Scientist: A strand tyrosine sits beside a patch of helical side chains on our target, a putative quinol monooxygenase from Chloracidobacterium.

The target sequence is: MTPDGPVAIMVRLTARPGCEEKVLGAVSALIEPIRQHPHCLYYDFHVRADDPACFVSYEVWTSLENFRTHLASPFIAALQESARELLEYPLAYDILYSVKPARAGETVPFAEGTQLS

The starting nanobody is: QVQLQESGGGLVQAGGSLRLSCAASGGTSSIKTMAWFRQAPGKAREFAAGITLDVEIADYEDSVKGRFTISRDNAKNTMYLQMNSLKPEDTAVYYCAAVPRNLLFYGRVNEDYDYWGKGTQVTVSS

The two are predicted to dock like this:
Amino acid sequence: MTPDGPVAIMVRLTARPGCEEKVLGAVSALIEPIRQHPHCLYYDFHVRADDPACFVSYEVWTSLENFRTHLASPFIAALQESARELLEYPLAYDILYSVKPARAGETVPFAEGTQLS
Amino acid sequence: QVQLQESGGGLVQAGGSLRLSCAASGGTSSIKTMAWFRQAPGKAREFAAGITLDVEIADYEDSVKGRFTISRDNAKNTMYLQMNSLKPEDTAVYYCAAVPRNLLFYGRVNEDYDYWGKGTQVTVSS
Repeated sequence: MTPDGPVAIMVRLTARPGCEEKVLGAVSALIEPIRQHPHCLYYDFHVRADDPACFVSYEVWTSLENFRTHLASPFIAALQESARELLEYPLAYDILYSVKPARAGETVPFAEGTQLS
Repeated sequence: QVQLQESGGGLVQAGGSLRLSCAASGGTSSIKTMAWFRQAPGKAREFAAGITLDVEIADYEDSVKGRFTISRDNAKNTMYLQMNSLKPEDTAVYYCAAVPRNLLFYGRVNEDYDYWGKGTQVTVSS
């Protein structure tokens, strides 16, 4: 059974040796377009402190269905070949739900640049 | 232990259809990605179709795209492969595979998967 409401996503990428700068450039270019998505509540990418080839996003989407639609979009599909060329391992992601969901009327803080209607 | 059991293989004429099933049991709540691989006579076992179970995003090898459809029944922990417009080149042993990670873009090599079924034979006659 899938909870309704917002869902958090963590995506993990590991750049192939020598591709770290290309991966950094690619993920950096994704941030603003995705933050403008009407169903994206939060989006940022990070580099792991203990592995500079490993990049991790933290994202919040309005629902699992809206995240699924995003994943199936032409925008994401267009990244598939470059991901095969640049990443050491298959892209992996985790789907997370809040342990204590926000009460009705509460708003989870959003990253700068995220648009709300 | 996760166990995978394929069924639905058999003999069919070219142009026909078959539906393969892969039933998963034992510790199945951890499985996040499942796939069908196939091994034609004298060839390596190769990816045919895969699906991420939480969001149900499917991926297909080019030669089967448009003819094969991967799907899942969440209530029964069963994955399906609907195979239409079958060709003699589709003759192979079909294996079900699974892994406890959500995979996107890659899940196309044997090493991406931890659990394997024993296979079911599909034979497509001219």

Where do they meet?

Colleague: All structures and binding outcomes here are computed from models, not measured. Numbering is sequential along each chain, not an antibody scheme. In the binder's CDR3, N102 and L104 pair backbones with target Y93 and L91, while F105 and Y106 lean against the helix around target A83. In CDR2, D54 touches target I95, and V55 and I57 meet target R68.

Scientist: How does R101Q look for binding?

Colleague: Promising: predicted binding improves, making this the incumbent, the design we build on. R101 has no stable target contact, whereas glutamine grazes target A92, and binder L103 gains target P90. Shedding a long, charged side chain may help the loop settle.

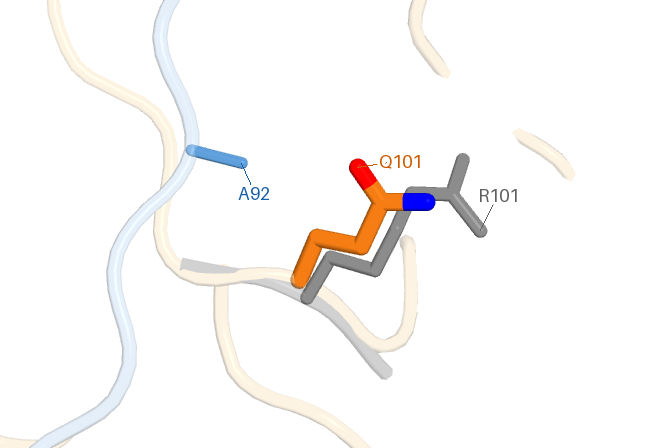
R101Q near target A92, with the old side chain gray, the new one orange and target residues blue. The close-ups each come from a single predicted structure, whose polar contacts are dashed; the text counts only contacts that most of the models share.

Scientist: Is N102F worth synthesizing for tighter binding?

Colleague: No, it is predicted to bind far worse. N102 rests against target Y93 and hydrogen-bonds to its backbone; with phenylalanine, no reliable pose emerges. A bulky ring without hydrogen-bonding groups probably disrupts that close pairing.

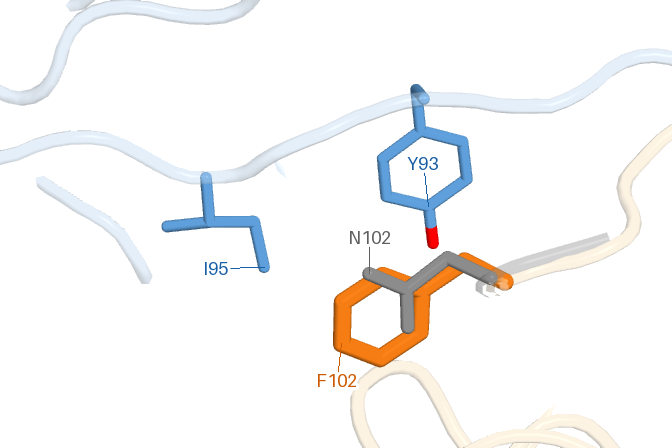
N102F beside target Y93 and I95.

Scientist: What happens if we go with D112E?

Colleague: Predicted binding gets weaker. Glutamate keeps the charge and adds a methylene, but both residues touch target P90, so the contacts leave the loss unexplained.

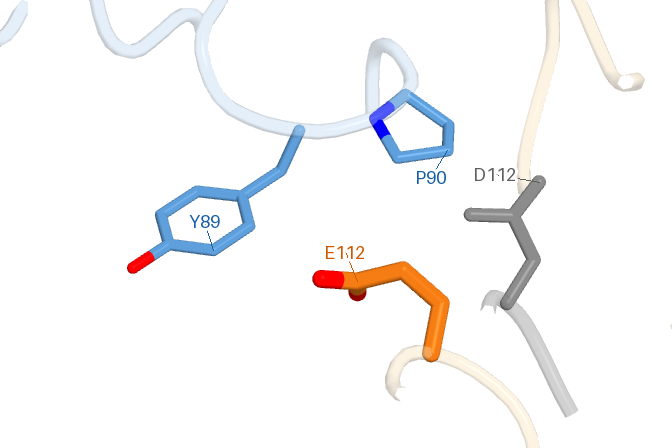
D112E beside target Y89 and P90.

Scientist: Before I order D54M+L104T+Y106W, does it hurt binding?

Colleague: Yes, modelled binding suffers, and the pose is uncertain. In the incumbent, D54 meets target I95, L104 meets target L71 and L91, and Y106 covers target A83, R84 and P90. Threonine may be too short and polar for those leucines, though no edit is isolated.

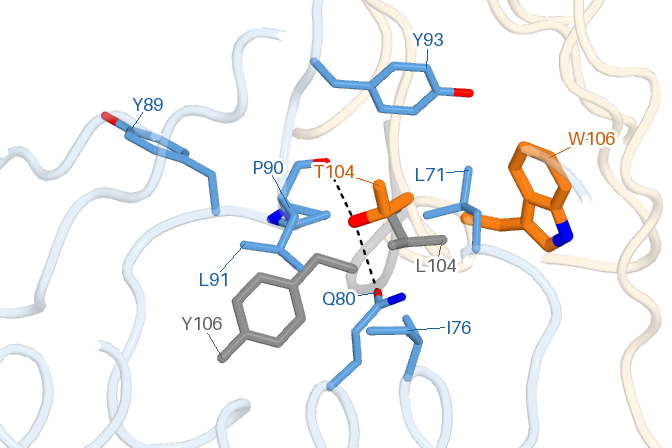
L104T and Y106W among target residues including L71, P90 and L91.

Scientist: How does N102M+Y106W look?

Colleague: Very poor: predicted binding deteriorates sharply, with no trustworthy pose. Methionine removes the amide beside target Y93, and tryptophan enlarges the ring against target R84 and P90. Either could be responsible.

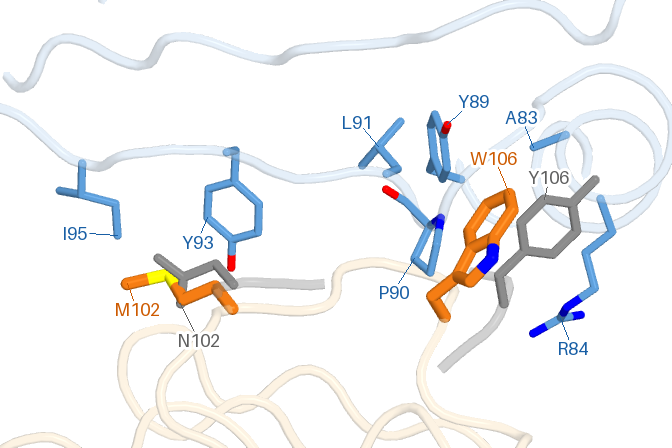
N102M and Y106W with target residues including R84, P90 and Y93.

Scientist: Is F105R+R108K worth making?

Colleague: No, expect much weaker binding; the binder cannot be placed reliably. F105 normally nestles among target I76, L79, Q80, A83 and L91, a mostly hydrophobic pocket where burying arginine is probably costly. R108K retains a positive charge at a position near target R84, and its share is unknown.

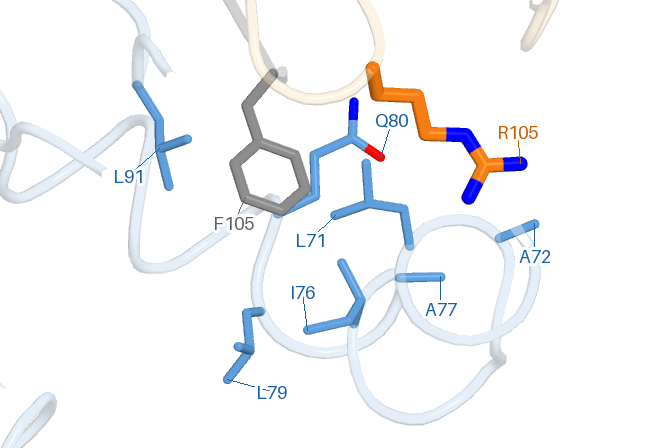
F105R laid onto the incumbent's pose, near target I76, L79, Q80 and L91.

Scientist: What happens with Y106V+D112N?

Colleague: Predicted binding improves, and this becomes the incumbent. Valine gives up tyrosine's broad contact and only brushes target R84, while N112 keeps target P90 without the negative charge. Binder V55 gains target L71 and binder L104 gains target I76, although CDR2 loses contact with target L64 and a hydrogen bond to target R68. Neither edit can take sole credit.

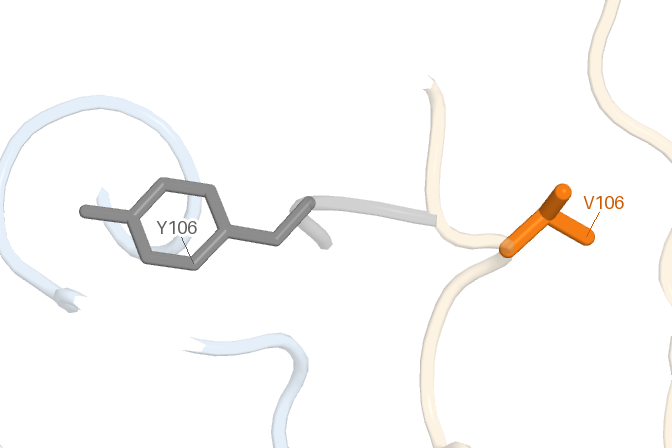
Y106V, with the old binder laid onto the new pose and no target residue close enough to draw.

Scientist: Before V55W goes on the order sheet, does it hurt?

Colleague: Yes, predicted binding suffers badly. Valine fits against target R68, L71 and A72, whereas tryptophan yields no dependable pose. Its double ring is probably too large against this helix.

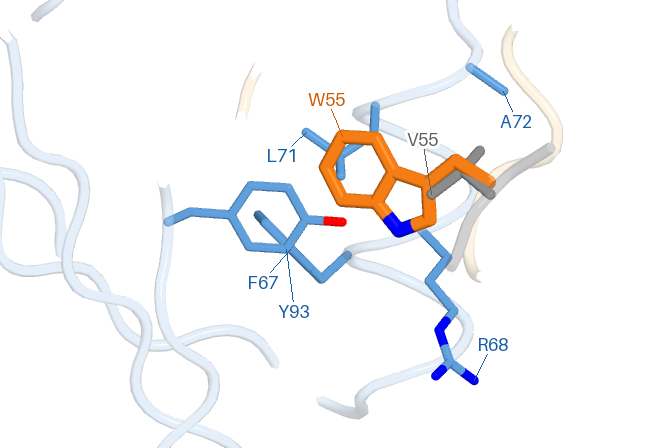
V55W laid onto the incumbent's pose, near target R68, L71 and A72.

Scientist: How does N102D+L103P look?

Colleague: Poor: computed binding falls steeply, leaving the pose unresolved. In the incumbent, N102 pairs with target Y93, and L103 lies on target P90 and A92. Aspartate adds charge there, while proline restricts the backbone and removes its NH. Either might spoil the strand pairing.

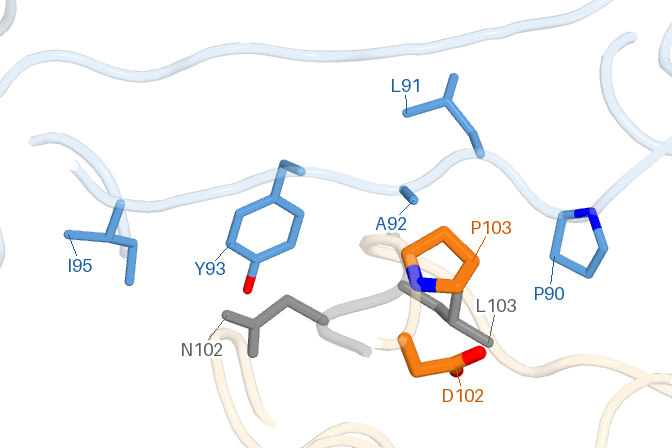
N102D and L103P laid onto the incumbent's pose, along target P90, A92 and Y93.

Scientist: Is E56D+D114F worth synthesizing?

Colleague: No, it is predicted to bind far worse. Neither position holds a target contact before or after. Elsewhere, binder D59 loses its hydrogen bond to target Q80, and binder F105 loses target L79, suggesting an indirect effect.

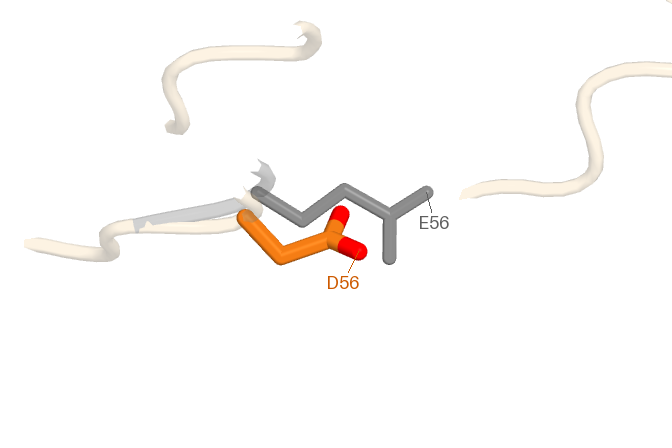
E56D, with no target residue close enough to draw.

Scientist: What if we go with V99T+D114F?

Colleague: Modelled binding gets weaker. Again, neither the old nor the new residues engage the target steadily. Binder F105 gains target L91 while binder L104 loses target I76, an exchange that does not clearly explain the decline.

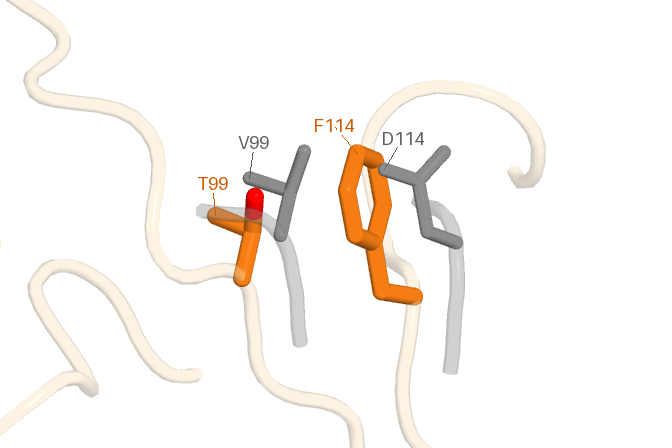
V99T and D114F, with no target residue within drawing range.

Scientist: Before I order V55P+L104R+F105L, does it hurt?

Colleague: Yes, predicted binding suffers greatly, and no convincing pose remains. Proline constrains the backbone facing target R68, arginine brings charge to target L71, I76 and L91, and leucine removes the ring against target L79 and A83. Damaged hydrophobic packing is plausible, but the edits cannot be separated.

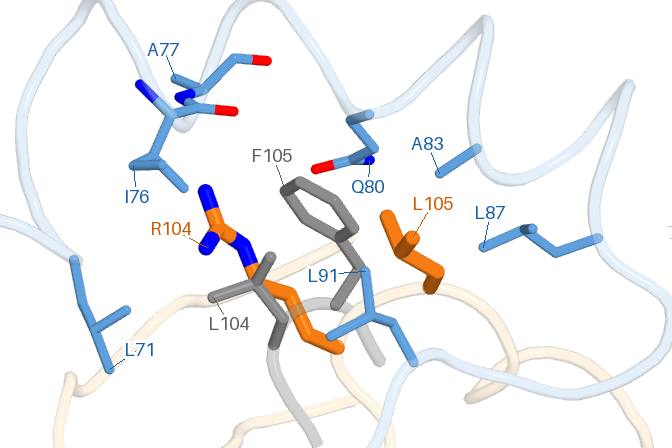
L104R and F105L laid onto the incumbent's pose, near target L71, I76, A83 and L91.

Scientist: How does V106F+Y113D look?

Colleague: Promising: computed binding improves, and both edits enter the incumbent. Where valine only skims target R84, F106 makes a backbone hydrogen bond with it and rests on target P90. Aromatic rings often sit well on proline. Binder Y60 also gains a backbone hydrogen bond to target Q80, and binder R108 leaves the like-charged target R84. Position 113 has no lasting contact either way, but could contribute indirectly.

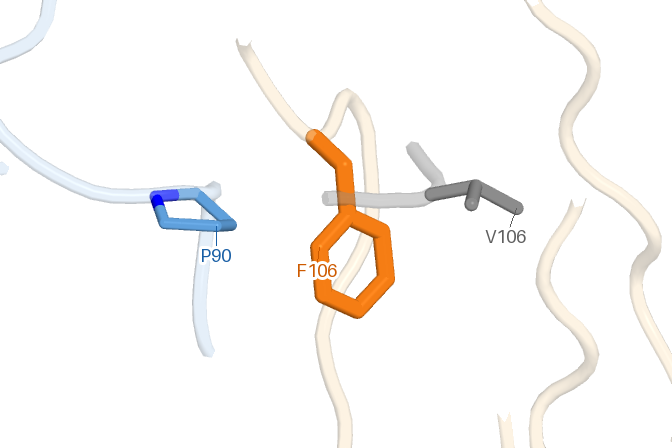
V106F beside target P90.

Scientist: Is D54Y+V55P+G107Y worth making?

Colleague: No, predicted binding is far worse. Y54 keeps target I95 and adds target T2 and L64; P55 trades target L64 for Y93 and I95; and Y107 reaches target R84, Y89 and P90, where glycine has no steady partner. However, binder I57 loses target A72, and binder Y60 loses backbone hydrogen bonds to target Q80 and R84. The new contacts may come at the expense of the overall fit.

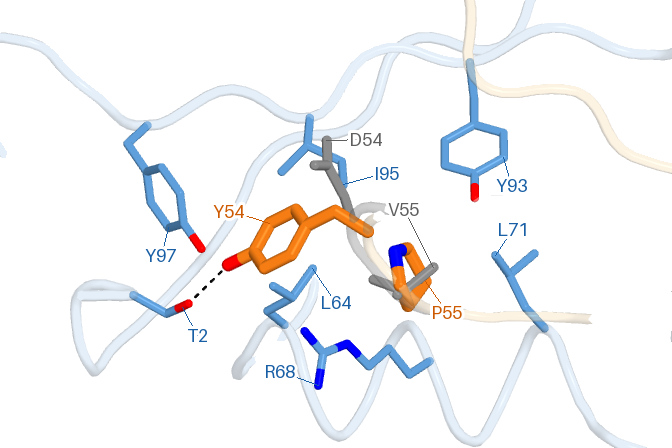
D54Y and V55P among target residues including T2, L64, R68 and I95.

Scientist: What happens with E56D+V99T+D114F?

Colleague: Predicted binding improves, so this is the new incumbent. None of these positions contacts the target steadily, before or after. Binder V55 gains target F67 and binder R108 meets target R16 despite their like charges, while N102 and L104 each lose some contact with the target. That hardly explains the gain. These edits lose as pairs on an earlier incumbent, so the combination or the background seems to matter.

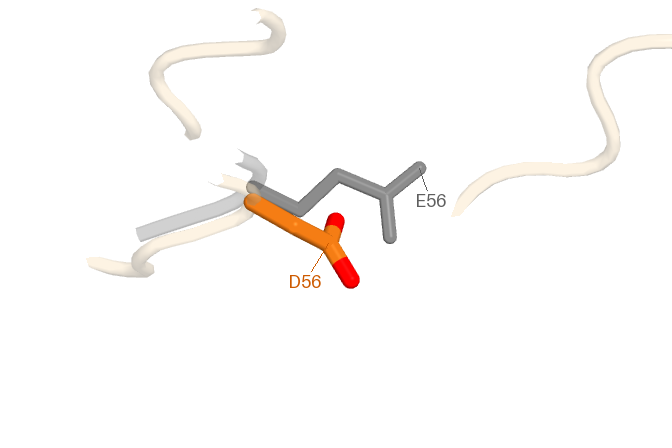
E56D, with no target residue near enough to show.

Scientist: Before I order V55Y, does it hurt?

Colleague: Yes, modelled binding suffers. Valine touches target F67 and R68, while tyrosine keeps only the latter. Binder T52 also loses its hydrogen bond to target Y93, and binder D54 loses target I95. As with tryptophan, bulk probably unsettles CDR2.

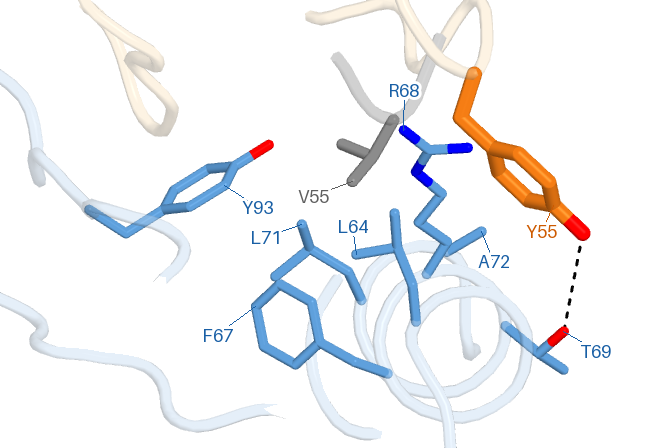
V55Y near target F67, R68 and Y93.

Scientist: Which design comes out best?

Colleague: The incumbent carrying E56D+V99T+R101Q+Y106F+D112N+Y113D+D114F. It is predicted to bind far better than the start, with a confidently modelled interface.

Its sequence is: QVQLQESGGGLVQAGGSLRLSCAASGGTSSIKTMAWFRQAPGKAREFAAGITLDVDIADYEDSVKGRFTISRDNAKNTMYLQMNSLKPEDTAVYYCAATPQNLLFFGRVNENDFYWGKGTQVTVSS

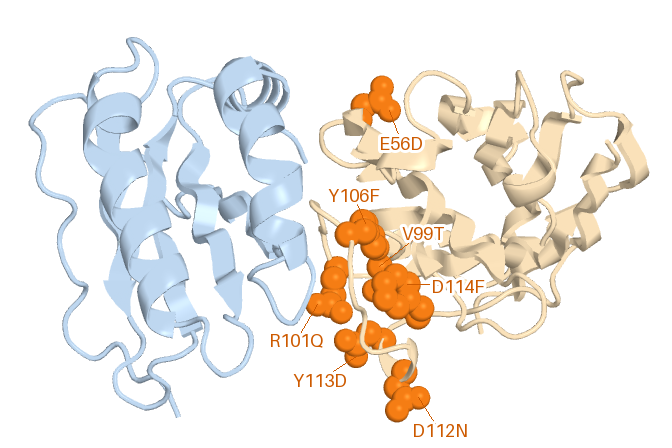
The whole final complex, with the target pale blue, the binder pale orange and side chains that differ from the start as orange spheres.

Scientist: So what does this target want from a binder?

Colleague: The predictions favor a CDR3 that pairs backbones with target Y93 and L91, using asparagine at 102 and leucine at 104. Around that, they favor hydrophobic side chains: binder F105 between target I76, A83 and L91, and binder L103 and F106 on target P90. Several of these preferences rest only on combined edits.

In CDR2, they favor compact V55 and aliphatic I57 against the helix around target R68. Salt bridges complete the modelled interface, from binder D59 and D62 to target R84, and from binder R108 to target E88.

They argue against replacing N102 or putting large rings at 55 and, more tentatively, against charge at 104 or 105, tryptophan at 106, and proline at 55 or 103.